Changes to a minibinder against a Rubellimicrobium glyoxalase-related protein

The target is a glyoxalase-related protein domain-containing protein from Rubellimicrobium.

Target sequence: MIRLTDVGTTMTSHETARSREVLKTEARIWREQCQARGEPVTHGAALEAVARRHGFRDWNAACGLLPERDPAPLASGERVAGTYLGHPFEGVLVAATPLGAGQSRVTVLFDAPVNVTAGSPYAHLRQRVTATLDEDGTSPARTGNGEPHMRLRRA

Starting binder: GELIFKDADGNEIARGRKDGKIIESINPKYRNKRALLAQIRAAAREALAELRQFPDDTIIQVIRLPPQ

Folding the sequences together gives this model.
Amino acid sequence: MIRLTDVGTTMTSHETARSREVLKTEARIWREQCQARGEPVTHGAALEAVARRHGFRDWNAACGLLPERDPAPLASGERVAGTYLGHPFEGVLVAATPLGAGQSRVTVLFDAPVNVTAGSPYAHLRQRVTATLDEDGTSPARTGNGEPHMRLRRA
Amino acid sequence: GELIFKDADGNEIARGRKDGKIIESINPKYRNKRALLAQIRAAAREALAELRQFPDDTIIQVIRLPPQ
């Protein structure tokens, strides 16, 4: 088995939404490391350094572009919407179980059954399904045309 | 996972499972409809072939027969 873990804890791209809370935590850790090396830095200097590391001009720019906190995770019982095998749905999140590495296994009950076949004389309707989703709410698994098995969002 | 077989009007004819014993119960109203039950067995075979193409992510699948 090949382990494809992200060994870095640095936030190397600002193209994906990050939060001010995460950058503040990184700055605090970096400041503690600097102090341990005998090179103390101020709180403000640490924030500026972390902001620039992530590609922002300064801390004020980071604050203008980032939310204070990461969005709350989806909870069982919430209304959800998205696509399943490329077909739109609305429904209820029946269960969500963390799997680690930013992934979750979810079970969704669709409001109306979804017909997932095009060429069959029988309509194959799915109403209750599971999927593994990454932190963006998208399945890593793909159909033959490259469509994720599921894309999920809060409705 | 569970399989539920319905006619074109949405009436339930039979239920089954994906694991080896595909048809587990038949609505008594349809018990003597031999041609219909043969059609359901064919539909079940098609449903199982479909599921082989994807990880088993379906807990409940409804199979609706075409109008006849």
């Amino acid at each position: 088995m090949i382990r494809l873990t992200d060994v870095g804890t640095t936030m190397t791209s600002h193209e994906t939404a990050r939060s001010r809370e995460v950058l503040k935590t990184e700055a605090r850790i970096w400041r503690e490391q600097c102090q341990a090396r005998g090179e103390p830095v101020t709180h403000g200097a640490a924030l500026e350094a972390v902001a620039r590391r992530h590609g922002f001009r300064d801390w004020n720019a980071a604050c203008g572009l980032l939310p204070e906190r990461d969005p709350a995770p989806l909870a069982s019982g919430e209304r959800v919407a998205g696509t399943y095998l490329g077909h739109p749905f609305e429904g209820v999140l029946v269960a969500a179980t963390p799997l680690g590495a930013g992934q979750s296994r979810v079970t969704v009950l669709f409001d109306a059954p979804v017909n997932v076949t095009a060429g069959s004389p029988y309509a194959h309707l799915r109403q209750r399904v599971t999927a593994t989703l990454d932190e963006d709410g998208t399945s890593p698994a793909r159909t033959g045309n490259g469509e994720p098995h599921m894309r999920l969002r809060r409705a | 996972g569970e399989l539920i077989f319905k006619d074109a009007d949405g009436n339930e004819i039979a239920r089954g499972r994906k694991d080896g014993k595909i048809i587990e119960s038949i609505n008594p109203k349809y018990r003597n409809k031999r041609a219909l039950l043969a059609q359901i067995r064919a539909a079940a075979r098609e449903a199982l072939a479909e599921l082989r193409q994807f990880p088993d992510d379906t807990i409940i699948q409804v199979i609706r027969l075409p109008p006849q």

All structures and binding outcomes here are computed predictions, and none comes from an experiment.

Round 1. V62I scores far below the parent sequence, which for now is the starting binder. Val62, in the binder's fourth strand, makes a backbone hydrogen bond with target Leu125 and rests against that residue. With isoleucine, the model finds no reliable placement for the binder. The extra carbon may crowd a spot where the two backbones must lie close.

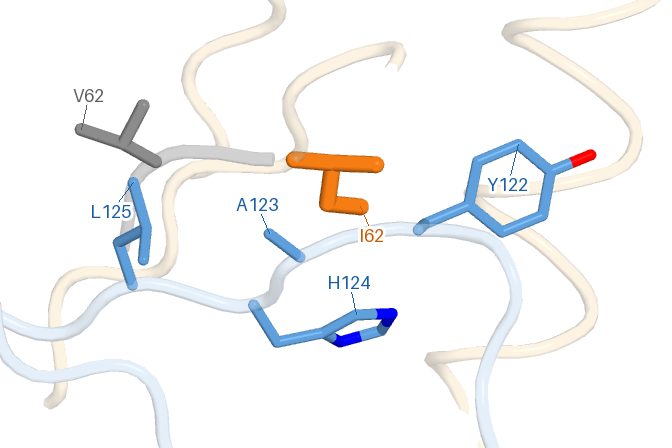
V62I overlaid on the parent's pose beside target Tyr122, Ala123, His124 and Leu125, with the old side chain gray, the new one orange and target residues blue. Dashes in these pictures mark polar contacts in a single prediction; the discussion ignores those that don't recur across predictions.

Round 2. With I63L, predicted binding is sharply reduced. Binder Ile63, next along the strand, only grazes target Tyr122 and Ala123, yet the leucine variant has no dependable pose. Those light contacts hardly explain the loss. Isoleucine's beta-branched side chain favors strands, so its role may be to hold the backbone in shape.

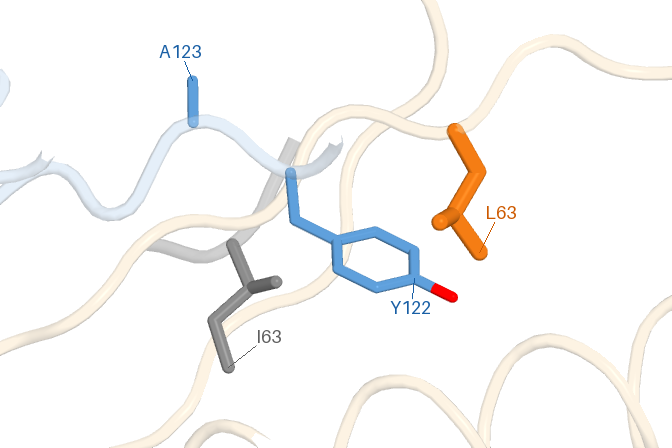
I63L overlaid on the parent's pose near target Tyr122 and Ala123.

Round 3. Q39S is much less likely to bind, by the model. Gln39 lies in the binder's helix, just brushing target Tyr122, and with serine the complex becomes uncertain. Serine is a poorer helix former, but the contacts offer no clear cause.

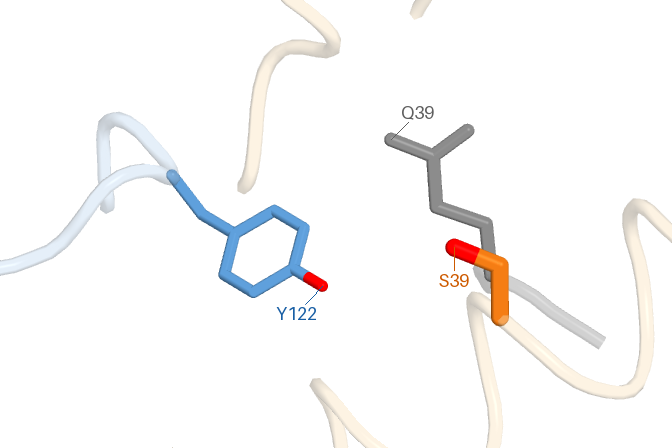
Q39S overlaid on the parent's pose near target Tyr122.

Round 4. A47E falls far below the parent sequence. Ala47, two turns further along the binder's helix, has marginal contact with target His124, and the glutamate variant cannot be placed with confidence. A charge may be poorly accommodated here, close to the binder's own Glu46 and Glu50.

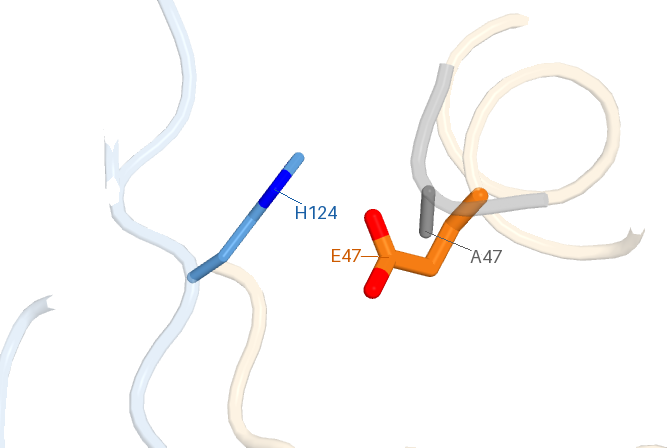
A47E beside target His124.

Round 5. A43G greatly reduces predicted binding. The methyl group of binder Ala43 sits against target Tyr122. Glycine removes that group and tends to loosen helices, and either effect could explain why no convincing pose remains.

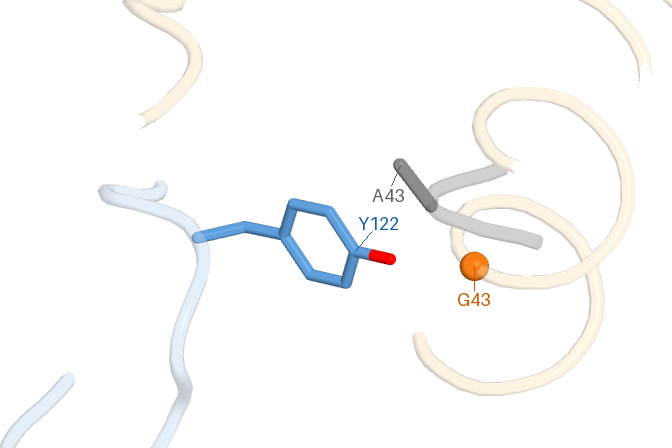
A43G overlaid on the parent's pose beside target Tyr122.

Round 6. Q39E scores far below the parent sequence. Glutamate keeps the size of binder Gln39 and suits a helix, yet the pose is lost as it was with serine. Helix preference alone therefore cannot cover both results. The amide itself may matter, though its faint contact with target Tyr122 does not show why.

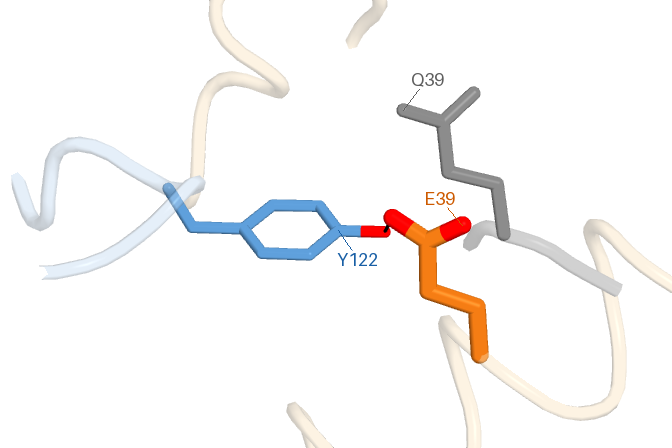
Q39E near target Tyr122.

Round 7. I60D improves predicted binding and becomes the parent sequence. Ile60, in the binder loop leading into the fourth strand, skims the target from Leu125 to Arg128, while aspartate skims only Leu125 and Arg126. Binder Glu46 also moves its packing from target Tyr122 to His124. A negative charge may suit this arginine-bearing stretch better than a hydrophobic group, but no salt bridge from Asp60 appears.

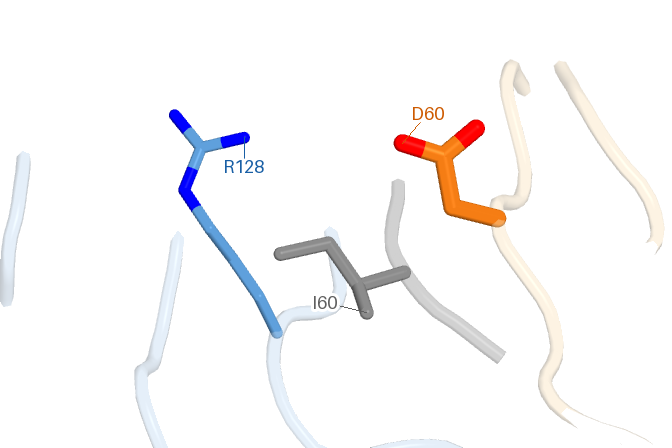
I60D near target Arg128.

Round 8. E46A is less likely to bind, by the model. From the binder's helix, Glu46 hydrogen bonds to target Ser120 and His124 and lies against the histidine, whereas alanine makes no lasting contact. Binder Glu50 picks up a hydrogen bond to His124, and binder Ile63 settles on target Tyr122, but these apparently do not replace the long, polar side chain.

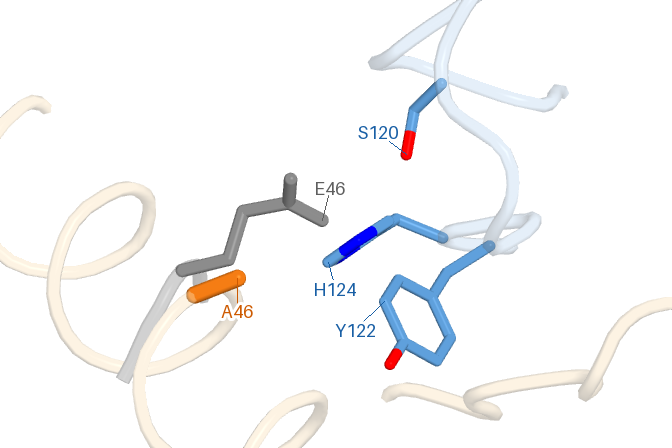
E46A with target Ser120, Tyr122 and His124.

Round 9. F54L scores above the parent sequence and replaces it. Phe54, in the loop after the binder's helix, rests on target Leu85 and His149. With leucine the pose shifts, and the side chain nestles among target Val116, Thr117, His124 and Arg126. Binder Glu46 gives up target Ser120 and His124 to hydrogen bond with and lie against Tyr122, which binder Ala47 now also meets. The smaller, more flexible leucine seems to fit a hollow that the aromatic ring does not use.

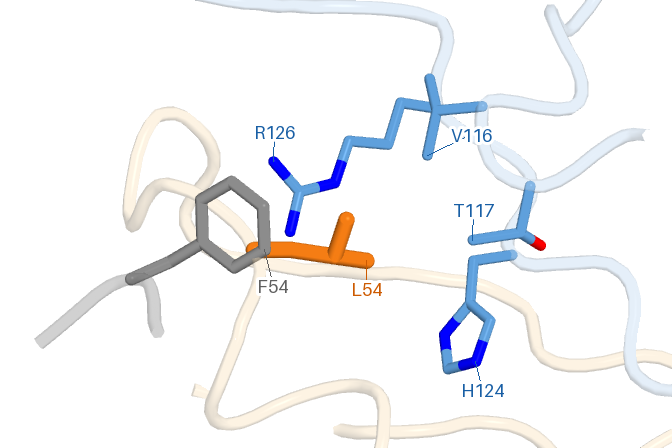
F54L with target Val116, Thr117, His124 and Arg126, the old binder overlaid on the new pose.

Round 10. With A47I+L65W+Q68N, predicted binding is improved, and all three changes are carried forward. Ile47 in the binder's helix and Trp65 in its tail keep their predecessors' contacts with target Tyr122, offering the ring more nonpolar surface. Binder Asn68 makes a backbone hydrogen bond with target Pro121, where Gln68 had no stable contact. Binder Pro67 takes over from Pro66 against Pro121 and Tyr122, while binder Gln61 loses its hydrogen bond to target His124. Fuller enclosure of the tyrosine is a plausible explanation, but no single change can be credited.

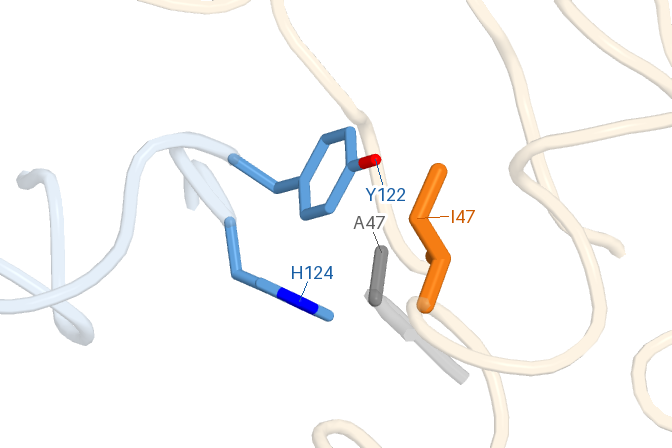
A47I beside target Tyr122 and His124.

Round 11. I63M scores below the parent sequence. Binder Ile63 now lies against target His124. Methionine keeps that contact and reaches target Tyr122 and Ala123 as well, and binder Ile59 gains contact with target Arg128. Touching more of the target is evidently not enough. As with leucine in round 2, losing the beta branch may make the strand less stable.

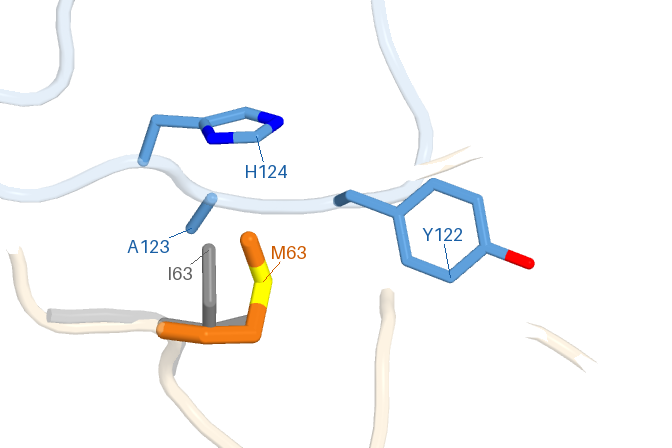
I63M with target Tyr122, Ala123 and His124.

Round 12. Predicted binding is reduced by T58D. Thr58, in the binder's loop, leans on target Arg126 and hydrogen bonds to the backbone of Arg128. Aspartate holds neither contact, and neighboring binder Asp57 loses both target Tyr84 and its backbone bond with Thr130. The charge accepted at position 60 does not suit position 58, perhaps because threonine's hydroxyl and methyl groups help seat the loop.

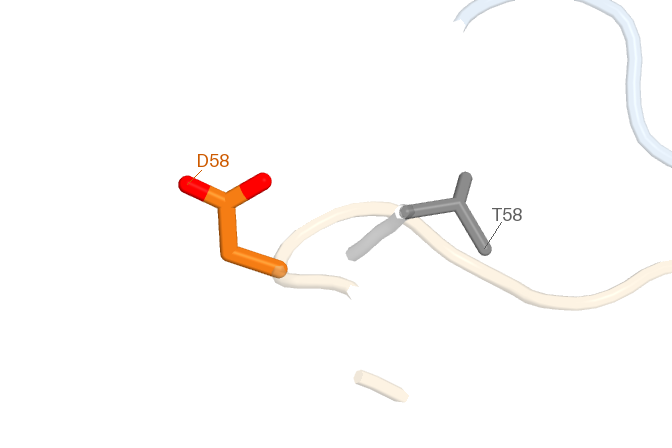
T58D, with the old binder overlaid on the new pose.

Round 13. R64F is far less likely to bind, by the model. Arg64, in the binder's fourth strand, makes a backbone hydrogen bond with target Ala123 and lies across Ala123 and Leu125. Phenylalanine retains only a glancing contact with Leu125. Binder Glu50 also loses its bond to target His124, and binder Leu54 slips off Thr117 and His124, despite new contacts from binder Leu51, Asp57 and Gln61. The rigid ring probably cannot lie along this surface as arginine does, which would disturb the strand pairing.

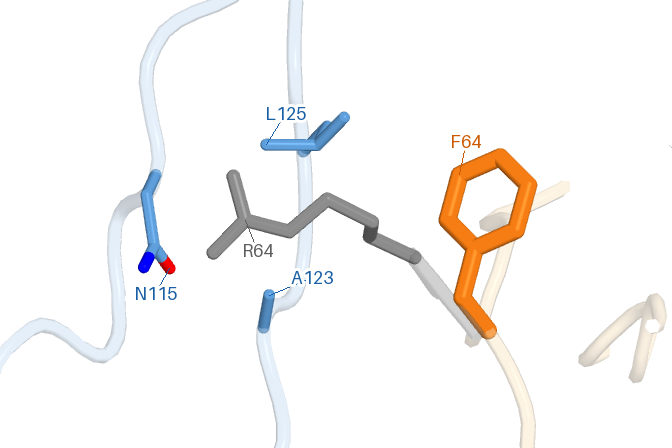
R64F with target Asn115, Ala123 and Leu125.

Round 14. I47V+L51Q+I63P scores far below the parent sequence. Valine shortens the binder side chain facing target Tyr122, glutamine makes a position near target His124 and Arg126 polar, and proline replaces the strand residue resting on His124. No reliable pose results. Proline is a natural suspect because it lacks a backbone NH and distorts strands, but the three effects cannot be separated.

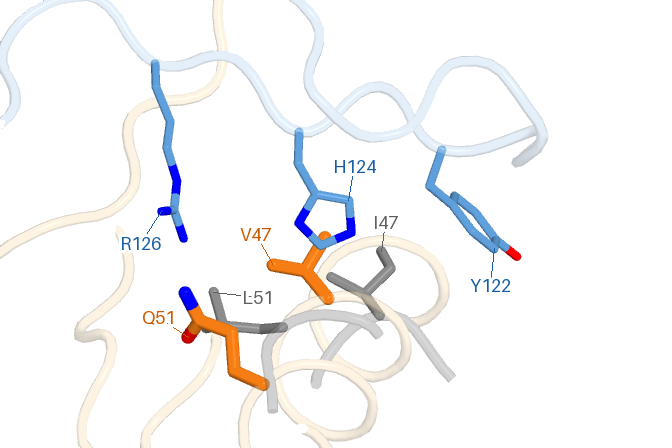
I47V and L51Q overlaid on the parent's pose with target Tyr122, His124 and Arg126.

Round 15. With L54P, predicted binding drops steeply, and the model no longer settles on a pose. Proline probably cannot reach into the hollow that binder Leu54 fills among target Val116, Thr117, His124 and Arg126. It also restricts the loop's backbone.

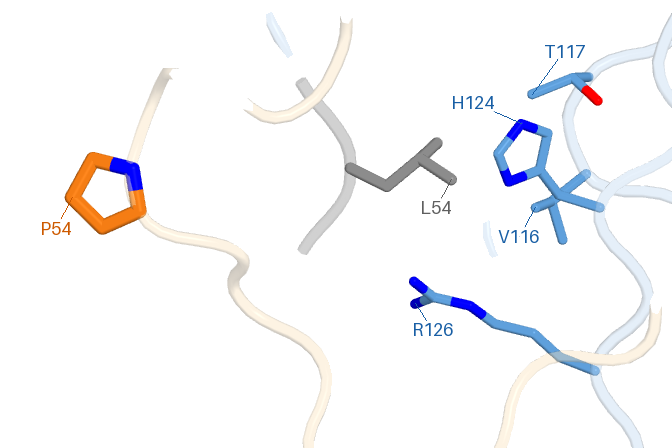
L54P overlaid on the parent's pose with target Val116, Thr117, His124 and Arg126.

Round 16. A43K+L54V+P55A is much less likely to bind, by the model. Lysine puts a long, charged side chain where binder Ala43 meets target Tyr122, and valine shortens binder Leu54. Alanine replaces binder Pro55, which rests on target Leu85 and His149 and hydrogen bonds through its backbone to Arg126. Any of these could account for the absence of a dependable pose.

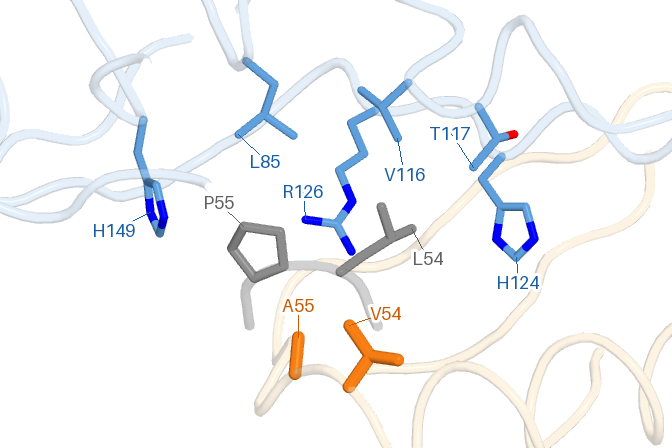
L54V and P55A overlaid on the parent's pose with target Leu85, Val116, Thr117, His124, Arg126 and His149.

Round 17. P67G leaves predicted binding essentially unchanged, and the parent sequence is kept. Glycine gives up binder Pro67's contacts with target Pro121 and Tyr122, but binder Pro66 steps back into that place. The hydrogen bonds from binder Glu46 to Tyr122 and binder Asn68 to Pro121 disappear with little net effect. The tail seems able to use either proline.

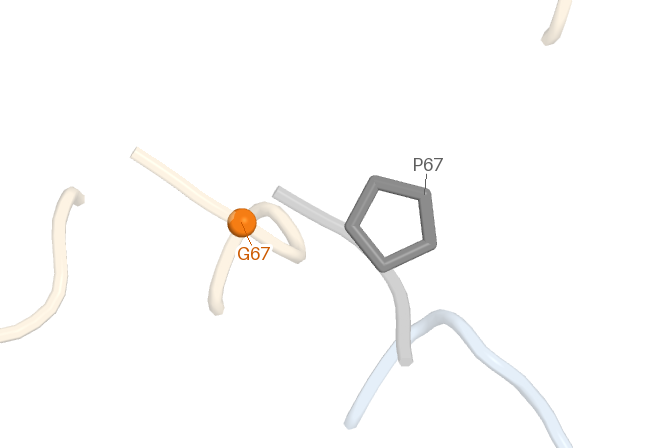
P67G, with the old binder overlaid on the new pose.

Round 18. L54D scores far below the parent sequence, with no trustworthy pose. Although target Arg126 is close by, aspartate brings a charge to the binder position that sits against target Val116 and Thr117. Together with phenylalanine and proline, this suggests that the site prefers a nonpolar side chain of leucine's size and shape.

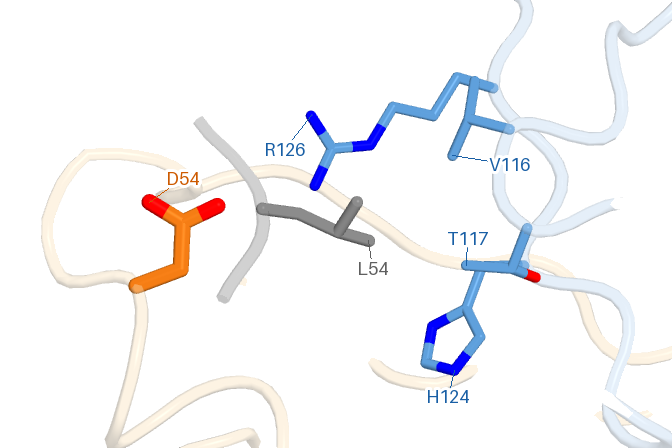
L54D overlaid on the parent's pose with target Val116, Thr117, His124 and Arg126.

The best design is the one from round 10, carrying A47I+F54L+I60D+L65W+Q68N. It scores far above the starting binder, and its interface is predicted with confidence.

Final binder: GELIFKDADGNEIARGRKDGKIIESINPKYRNKRALLAQIRAAAREILAELRQLPDDTIDQVIRWPPN

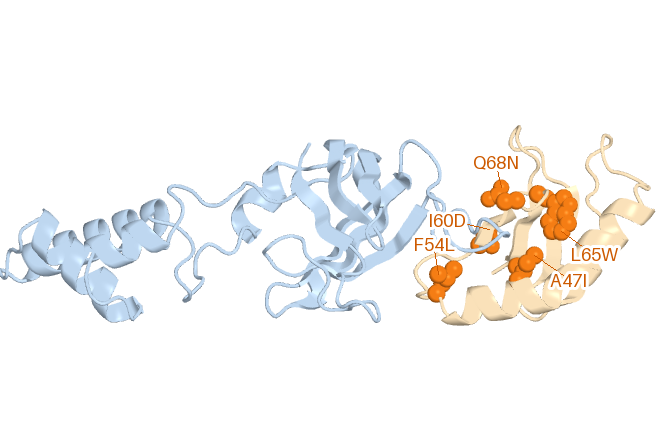
The final complex, with the target pale blue, the binder pale orange and the side chains that differ from the start as orange spheres.

The predictions favor a binder that runs its backbone along the target's Pro121 to Thr130 stretch, with binder Asp57, Val62, Arg64 and Asn68 bonding to the main chain of target Thr130, Leu125, Ala123 and Pro121, respectively. They prefer valine at binder position 62, beta-branched isoleucine at 63 and flexible arginine at 64. In the preceding loop, they favor leucine at 54 for the hollow by target Val116, threonine at 58 and aspartate at 60.

Around target Tyr122, the preferred design places binder Ala43, Glu46, Ile47, Trp65 and a tail proline, though Ile47, Trp65 and Asn68 are supported only as a group. Binder Glu50 and Gln61 supply hydrogen bonds to target Ser120, His124 and Arg126, and Gln39 is best retained for reasons that remain unclear. The model disfavors glycine at binder position 43, alanine at 46, proline at 54, an aromatic ring at 64, and acidic side chains at 39, 47, 54 or 58. Along the pairing strand, even conservative swaps are predicted to be costly.